# Mutations in an antibody Fv designed against thymidylate kinase

The starting design was an antibody Fv modelled on a mostly helical face of thymidylate kinase from Clavibacter michiganensis subsp. michiganensis. All structures and binding effects described here came from computation, and none was measured.

Target sequence: MTGVFITLEGGDGVGKSTQSALLRGWLEDEGHEVVVTREPGGSELGVEIREIVLHRRGHIAPRAEALLYAADRAHHVETVVRPALDRGAVVLQDRYLDSSVAYQGAGRVLDAGEIRELSLWAAQGLLPDLTVLLDLDQAAARVRLDAARTRFDRLESERADFHERVRQAFLGLAGAEPERFLVVDAARPREEIAAAIRTRAQALIAAGASA

Starting design: VH: QVQLQESGAELVRPGASVKLSCKASGYTFTSSSMNWVKQRPGQGLEWIGNIGLLLDRINYNQKFKDKATLTVDKSSNTAYIQLSSPTSEDSAVYYCTRNYGFESYWGQGTTLTVSA VL: DIQLTQSPALMSASPGEKVTMTCSASSSAVFMYWYQQKPRSSPKPWIYLASNLASGVPARFSGSGSGTSYSLTISSMEAEDAATYYCQQDQNLRWTFGGGTKLELK

This is the structural model for those sequences.
Amino acid sequence: MTGVFITLEGGDGVGKSTQSALLRGWLEDEGHEVVVTREPGGSELGVEIREIVLHRRGHIAPRAEALLYAADRAHHVETVVRPALDRGAVVLQDRYLDSSVAYQGAGRVLDAGEIRELSLWAAQGLLPDLTVLLDLDQAAARVRLDAARTRFDRLESERADFHERVRQAFLGLAGAEPERFLVVDAARPREEIAAAIRTRAQALIAAGASA
Amino acid sequence: QVQLQESGAELVRPGASVKLSCKASGYTFTSSSMNWVKQRPGQGLEWIGNIGLLLDRINYNQKFKDKATLTVDKSSNTAYIQLSSPTSEDSAVYYCTRNYGFESYWGQGTTLTVSA
Amino acid sequence: DIQLTQSPALMSASPGEKVTMTCSASSSAVFMYWYQQKPRSSPKPWIYLASNLASGVPARFSGSGSGTSYSLTISSMEAEDAATYYCQQDQNLRWTFGGGTKLELK
Repeated sequence: MTGVFITLEGGDGVGKSTQSALLRGWLEDEGHEVVVTREPGGSELGVEIREIVLHRRGHIAPRAEALLYAADRAHHVETVVRPALDRGAVVLQDRYLDSSVAYQGAGRVLDAGEIRELSLWAAQGLLPDLTVLLDLDQAAARVRLDAARTRFDRLESERADFHERVRQAFLGLAGAEPERFLVVDAARPREEIAAAIRTRAQALIAAGASA
Repeated sequence: QVQLQESGAELVRPGASVKLSCKASGYTFTSSSMNWVKQRPGQGLEWIGNIGLLLDRINYNQKFKDKATLTVDKSSNTAYIQLSSPTSEDSAVYYCTRNYGFESYWGQGTTLTVSA
Repeated sequence: DIQLTQSPALMSASPGEKVTMTCSASSSAVFMYWYQQKPRSSPKPWIYLASNLASGVPARFSGSGSGTSYSLTISSMEAEDAATYYCQQDQNLRWTFGGGTKLELK
């Protein structure tokens, strides 16, 4: 029986690690083997790649950044994710190819189609069974920012523009594959979000078991 | 600002191979794929193929794989399409286009006329 | 490859009218785009990922849809919106265009 591959996506600080921990606890209570991982940095080699891409100061060319993420993905999928899936485990992963498309494609303005193809090549075609997108309502984010000041400077507007491109890319990807994605409002109580994720994951696992 | 400058209009006889060019400027050539699109007079858009500069792959629409050859010269930031054995069916406007993120930038188009 | 069918092939609208045109895919598409083309001009990016407006596109335009069914809507027709609109999908770097919807000012 093949395992189940679940990924979590969204901006920084939207609660991906909290929701991963809650889902892991429930799955383990139900008797499943669960592998919790992330990209980049889900393997020993990946930890080194993560240090380079996230902690190196100075400019990293966008093409080099994308290739470093792809290198991490290729090794991680082959040595961690596929072996876990082959033994029937549930893999819960923080970020995957959708992050590359959103951040490197829309954010860094690389060709989003080429980034997706690079990611699929690196993963040898492996797609998640379920992708949970934790989305923060843009109106709520704008209200918080507006309440903090009466006027935005040029730098804050530029950062908002980048984040809006990334958010819209995630939402667009989710809209393109509605059966694979579960979009949740990250502003709701975490227990409510966890229940929605659990319901969808349970249905997915039950469908695989009946096959 | 990204700009794609295509070569000028061409008039060729049937069977005479022709090579059209598309020069990219204003941004790094290697950061995006280059696509070629055909449009016959009064007709719609037809994808010919692309050359993916990040992956260095070439993809062809099966309809054009024996008609068109896509190449690039990275040193001059120029993409090329060569059409073999042109016929009147090949008379069209040929566009080059490239993506940045999810948005595309288009050349002005090169009109190819294959005389009878 | 995914086939795209646009409807209607030709339509007219008066200033101020709401306009809706459709694009149907033969199988589920992932990256769906729309272009506007005026006579003697190259196509212009208009909508990406089904619903996101390209740079410079007026807010009266919107896109929607997923899977096999997509639409482009103009909330209030303006004379400058008269053009041909093409949908296009990108699956694994392989593109397909719809046949186009020609929108004329009435």

Numbering is sequential along each chain. The prefixes H: and L: mark the antibody's heavy and light chains, and residues without a prefix belong to the target.

In CDR-H3, H:Gly101 formed backbone-to-backbone hydrogen bonds with Val109, Leu110 and Ala112, and H:Phe102 lay against Val101, Ala106 and Ala112. Nearby, H:Ser33 hydrogen-bonded to Asp111. CDR-H2 met Arg63 and Glu114 through the backbone of a run of leucines, and H:Arg57 formed a salt bridge with Glu117. The light chain covered the adjoining surface, with L:Phe31 on Gly113, Arg116 and Leu173, L:Leu49 on Gly172, and CDR-L3 around Glu117.

Each mutant was built on, and compared with, the best design up to that point, called the working design.

## 1. H:F102K

H:F102K was predicted to weaken binding severely and was discarded. The original phenylalanine rested on the nonpolar side chains of Val101, Ala106 and Ala112, whereas the lysine mutant could not be placed on the target with confidence. A flexible, charged side chain was probably a poor substitute for a flat ring on this hydrophobic patch.

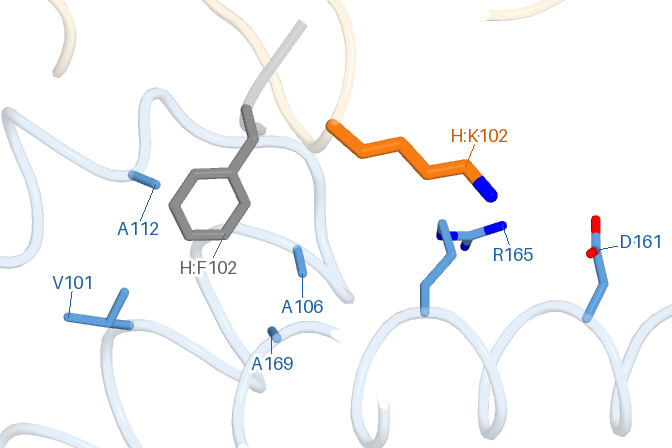
H:F102K is laid onto the earlier design's pose near Val101, Ala106 and Ala112, with the old side chain in gray, the new one in orange and target residues in blue. Only one of the repeated predictions is pictured each time, with dashes for its possible hydrogen bonds; the text counts only contacts that most of the models share.

## 2. L:F31Y

The predicted effect of L:F31Y, in CDR-L1, was negative, and phenylalanine was retained. Tyrosine still touched Arg116 and Leu173 but no longer Gly113, and the salt bridge between H:Arg57 and Glu117 disappeared. The added hydroxyl found no hydrogen-bond partner on the target and may have nudged the Fv out of position.

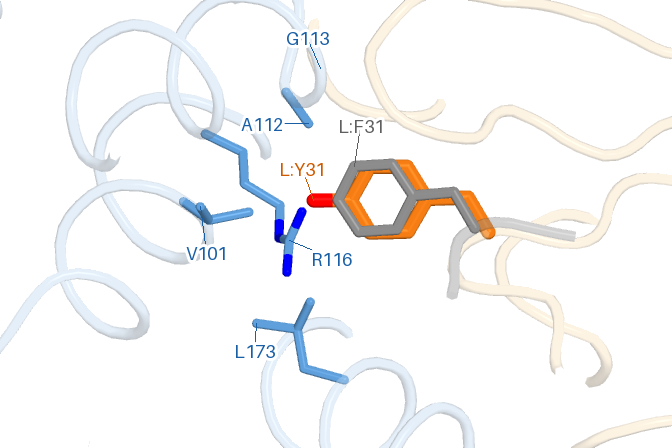
L:F31Y is shown with Gly113, Arg116 and Leu173.

## 3. H:S31K and H:G101N

Together, H:S31K and H:G101N gave a large predicted loss and were not kept. H:Ser31, in CDR-H1, had only grazed Leu110 and Asp111, while H:Gly101 had bonded directly to the target's backbone. No reliable binding mode emerged for the mutant. The glycine's closer involvement made its replacement the likelier cause, although the two mutations were not separated.

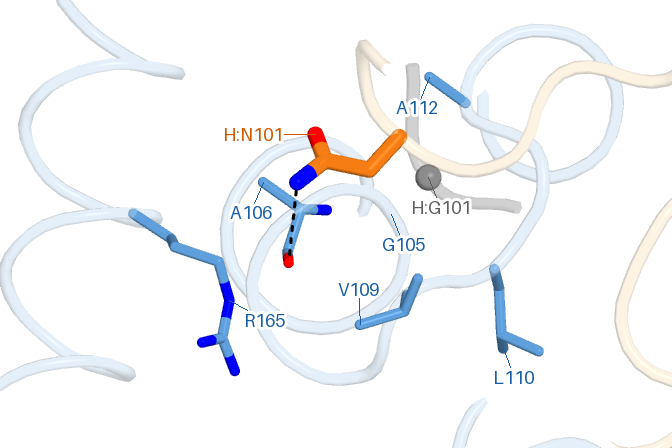
H:G101N is shown with Val109, Leu110 and Ala112.

## 4. H:G52R and H:G101N

The mutant carrying H:G52R and H:G101N was predicted to bind far worse, so the working design stood. H:Gly52, in CDR-H2, had been in marginal contact with Glu114, a plausible partner for arginine, but the mutant's position on the target was too uncertain to read contacts from. Because it again replaced the backbone-bonding H:Gly101, it said little about arginine itself.

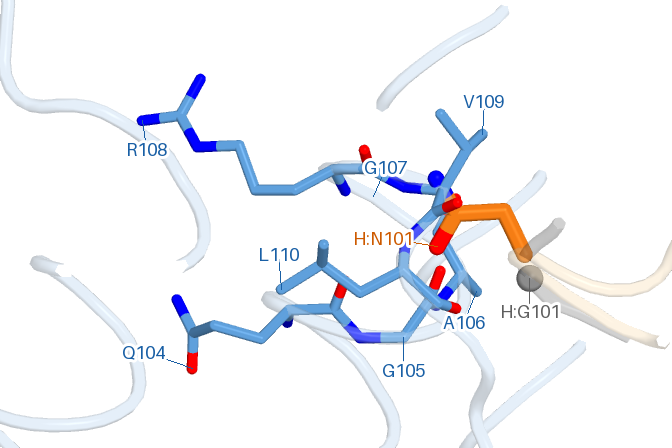
H:G101N is laid onto the earlier design's pose near Gly105, Ala106, Val109 and Leu110.

## 5. H:G101Y

H:G101Y was predicted to impair binding greatly and was rejected. The glycine's hydrogen bonds to Val109, Leu110 and Ala112 gave way to a complex with no dependable arrangement. This single mutation showed that the position was sensitive in its own right. Backbone pairing requires a close approach, which a bulky ring probably obstructed.

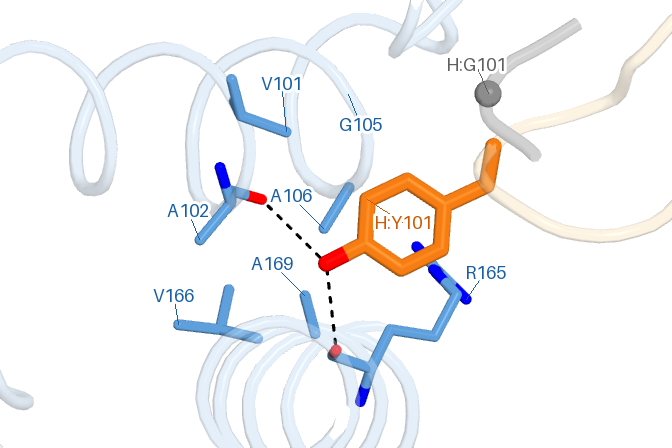
H:G101Y is shown with Val101, Gly105, Ala106 and Arg165.

## 6. H:G101D

For H:G101D, the predicted effect was strongly negative, and glycine stayed. Once more, the backbone pairing was replaced by an uncertain placement. Aspartate is much smaller than tyrosine, so the shared problem was probably having a side chain at all. Glycine may provide both the clearance and the backbone flexibility needed to fit against the target's loop.

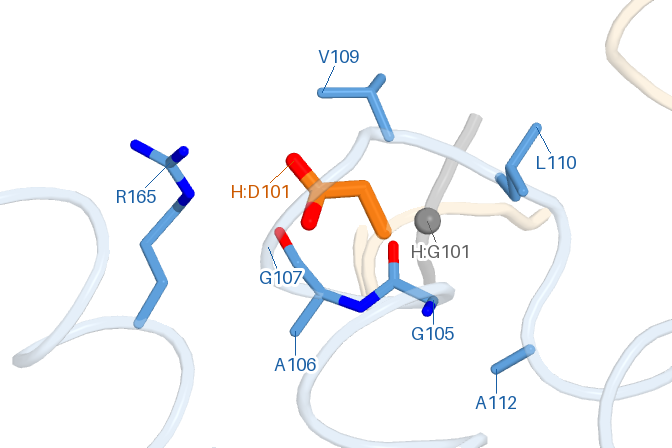
H:G101D is shown with Ala106, Val109, Leu110 and Ala112.

## 7. H:F102M

A large predicted loss followed H:F102M, which was also set aside. Methionine is nonpolar and might have covered Val101, Ala106 and Ala112 as phenylalanine had, yet no convincing complex was obtained. Hydrophobicity alone thus seemed insufficient, and the patch appeared to need the breadth and rigidity of an aromatic ring.

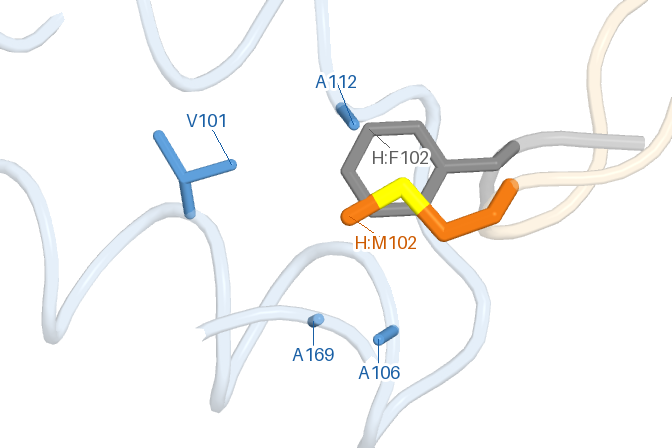
H:F102M is shown with Val101, Ala106, Ala112 and Ala169.

## 8. H:F29I and H:S31D

The CDR-H1 pair H:F29I and H:S31D was predicted to strengthen binding, and this mutant became the working design. Neither phenylalanine nor isoleucine at H:29 made lasting contact with the target. At H:31, serine had brushed Leu110 and Asp111, whereas aspartate lightly touched Arg63. Elsewhere, L:Asn52 gained a hydrogen bond to the backbone of Gln168, and H:Leu53 lost its backbone bond to Glu114.

An acidic group near Arg63 may have been favorable, although no salt bridge formed, and isoleucine may have adjusted the loop's shape. Neither mutation could be credited individually.

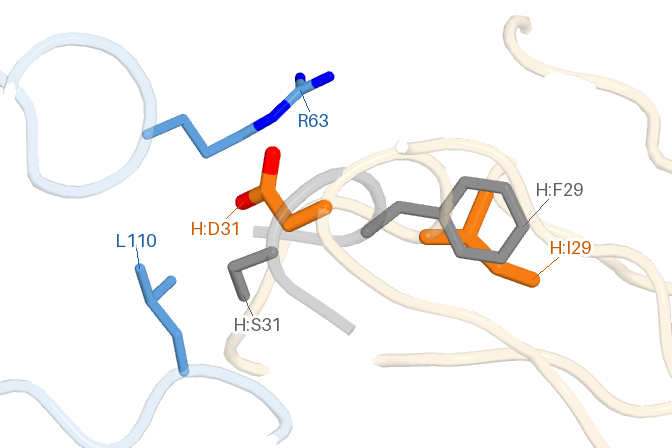
H:S31D and H:F29I are shown with Arg63 and Leu110.

## 9. L:L49W and L:N92R

Combining L:L49W with L:N92R was predicted to impair binding, and neither was carried forward. In CDR-L2, tryptophan extended the leucine's contact with Gly172 to Leu173. In CDR-L3, arginine exchanged the asparagine's hydrogen bond to Glu117 for a salt bridge and also reached Leu120.

Despite these additions and some new packing elsewhere, H:Gly101 lost its backbone bonds to Leu110 and Ala112, and H:Asn99 no longer packed against Asp111. The larger side chains may have shifted the Fv at the expense of CDR-H3.

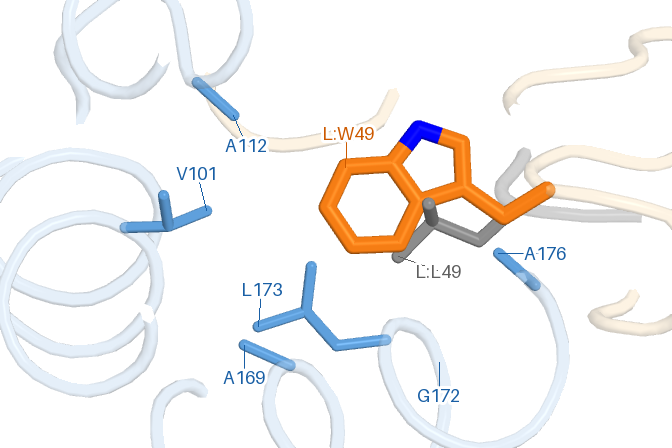
L:L49W is shown with Gly172, Leu173 and Ala176.

## 10. H:G52V and H:F102Y

With H:G52V and H:F102Y, predicted binding was essentially unchanged, and the working design was retained. Valine rested against Glu114, which glycine had scarcely reached. Tyrosine kept the contacts with Ala106 and Ala112, traded Val101 for Ala102, Gly105 and Ala169, and hydrogen-bonded to the backbone of Ala102 and Ala106. Among other shifts, H:Leu54 lost its backbone bond to Glu114.

Tolerance of tyrosine fitted a need for an aromatic ring at H:102, although the two mutations could have had offsetting effects.

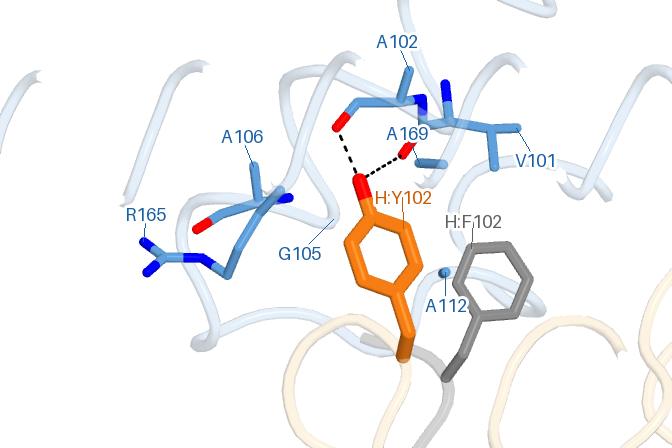
H:F102Y is shown with Ala102, Gly105, Ala106, Ala112 and Ala169.

## 11. L:W95Y

L:W95Y produced a predicted gain and was adopted into the working design. Neither the old nor the new CDR-L3 side chain touched the target consistently, so the contacts did not explain the result. This part of the loop commonly faces the heavy chain, and a smaller ring may have helped the two domains settle together.

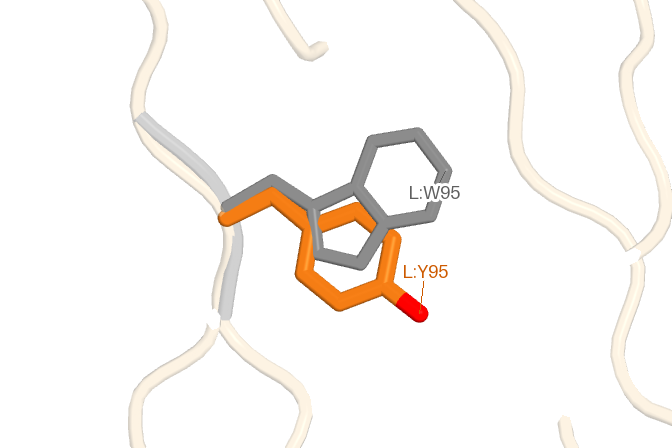
L:W95Y is shown, with no target residue close enough to be drawn.

## 12. H:Y100A and L:F31M

The predicted effect of H:Y100A with L:F31M was neutral, and the pair was not adopted. In CDR-H3, tyrosine had lain against Val109, while alanine only skimmed Val109 and Leu110. Methionine at L:31 kept Arg116 but gave up Gly113 and Leu173. H:Ser33 switched its hydrogen bond from Asp111 to Glu114, and the bonds from H:Asn99 to Asp111 and from H:Gly101 to Val109 were lost.

The contacts did not reveal why these losses cost so little. Neither ring appeared indispensable, which suggested that the earlier trouble with L:F31Y went beyond losing Gly113.

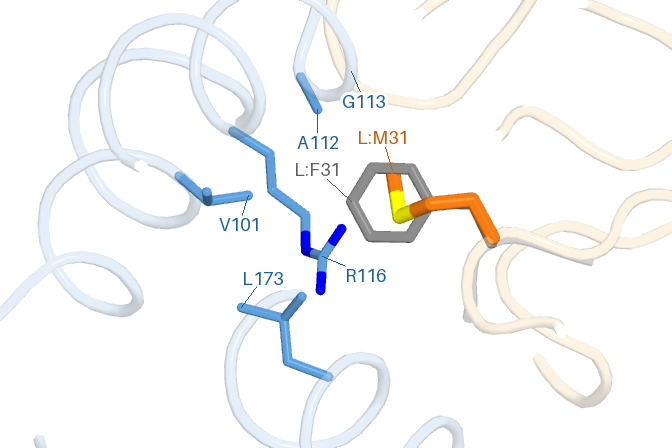
L:F31M is shown with Gly113, Arg116 and Leu173.

## 13. H:N99D

The H:N99D mutant was predicted to bind worse, so this CDR-H3 position remained asparagine. Its amide had hydrogen-bonded to Asp111, whereas aspartate stayed against that residue and brought two negative charges together. H:Gly101 also lost its bond to Val109, and H:Phe102 its contact with Ala106. Since the two side chains are nearly the same size, repulsion and the missing hydrogen-bond donor were the likely causes.

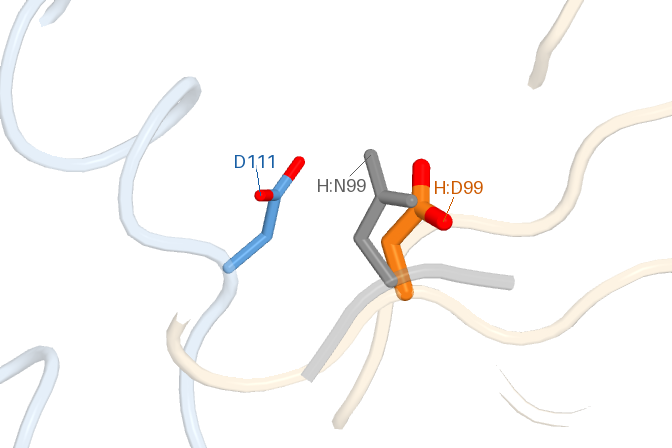
H:N99D is shown with Asp111.

## 14. H:T30N and H:F102D

H:T30N with H:F102D was predicted to weaken binding sharply and was dropped. H:Thr30, in CDR-H1, had touched Arg63 only lightly, whereas H:Phe102 had covered Val101, Ala106 and Ala112. The mutant lacked a trustworthy orientation on the target. A short, charged side chain on that nonpolar patch was the probable cause, in line with the lysine and methionine results, but a contribution from H:T30N could not be excluded.

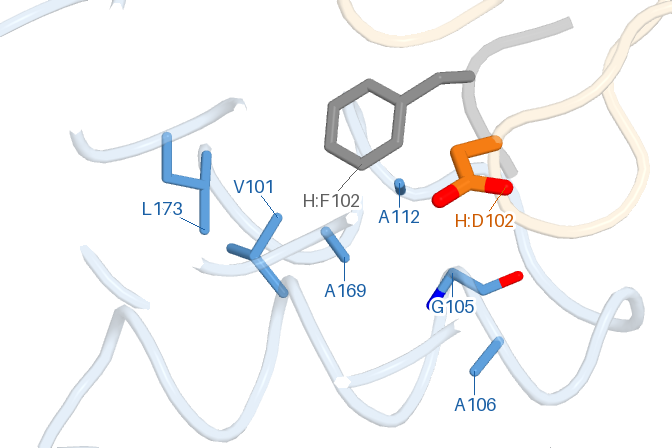
H:F102D is shown with Val101, Ala106 and Ala112.

## 15. H:G52S and H:L53F

In CDR-H2, H:G52S and H:L53F were predicted to improve binding, and both entered the working design. Where glycine had hardly met Glu114, serine packed against it and formed a hydrogen bond. Phenylalanine lost the leucine's packing with Arg63 but kept a backbone bond to Glu114, and H:Leu54 gained contact with Leu118.

A small hydroxyl donor suits a carboxylate and offered a bond that valine could not, making serine a plausible source of the gain. Its effect was not isolated from that of H:L53F.

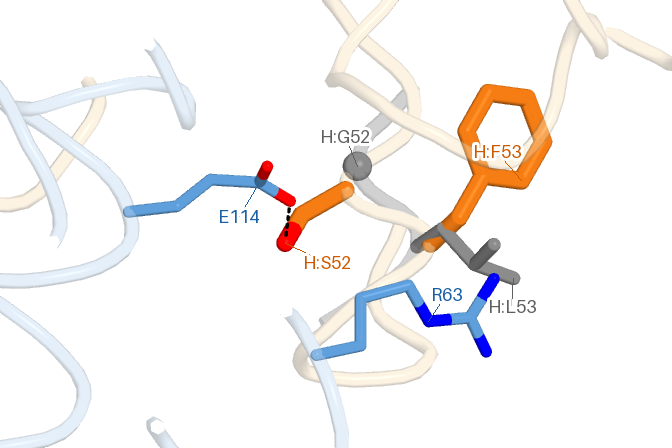
H:L53F and H:G52S are shown with Arg63 and Glu114.

## The final design and what the predictions favor

The best design overall carried H:F29I, H:S31D, H:G52S, H:L53F and L:W95Y. It was predicted to bind far better than the starting design, and its interface was modelled with confidence.

Final design: VH: QVQLQESGAELVRPGASVKLSCKASGYTITDSSMNWVKQRPGQGLEWIGNISFLLDRINYNQKFKDKATLTVDKSSNTAYIQLSSPTSEDSAVYYCTRNYGFESYWGQGTTLTVSA VL: DIQLTQSPALMSASPGEKVTMTCSASSSAVFMYWYQQKPRSSPKPWIYLASNLASGVPARFSGSGSGTSYSLTISSMEAEDAATYYCQQDQNLRYTFGGGTKLELK

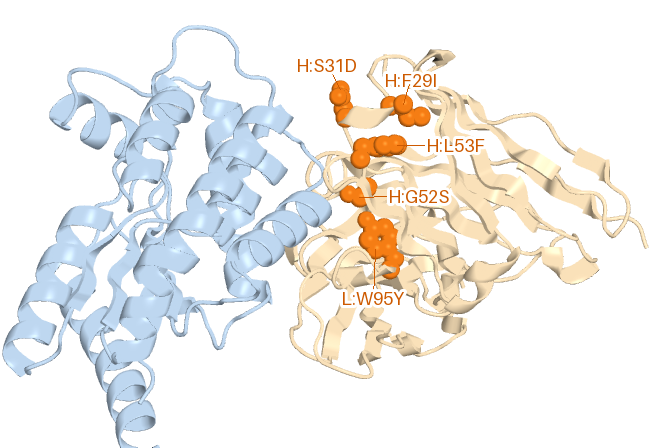
The final complex is shown with the target in pale blue, the binder in pale orange and the side chains that differ from the start as orange spheres.

Above all, the predictions favor glycine at H:101, paired with the backbone of Val109, Leu110 and Ala112, and an aromatic ring at H:102 over Val101, Ala106 and Ala112. Around this core, they favor neutral hydrogen-bond donors facing the target's acidic residues: asparagine at H:99 for Asp111 and, less certainly, serine at H:52 for Glu114. H:Ser33, the CDR-H2 backbone and the H:Arg57 salt bridge to Glu117 completed this polar network, though their individual contributions were not tested. In the light chain, phenylalanine is preferred to tyrosine at L:31, and tyrosine to tryptophan at L:95, away from the target.

The predictions argue against a side chain at H:101, a charged or non-aromatic residue at H:102, and a negative charge beside Asp111. They also caution against enlarging L:49 and L:92 together, since the added contacts there came with the loss of backbone bonds from CDR-H3.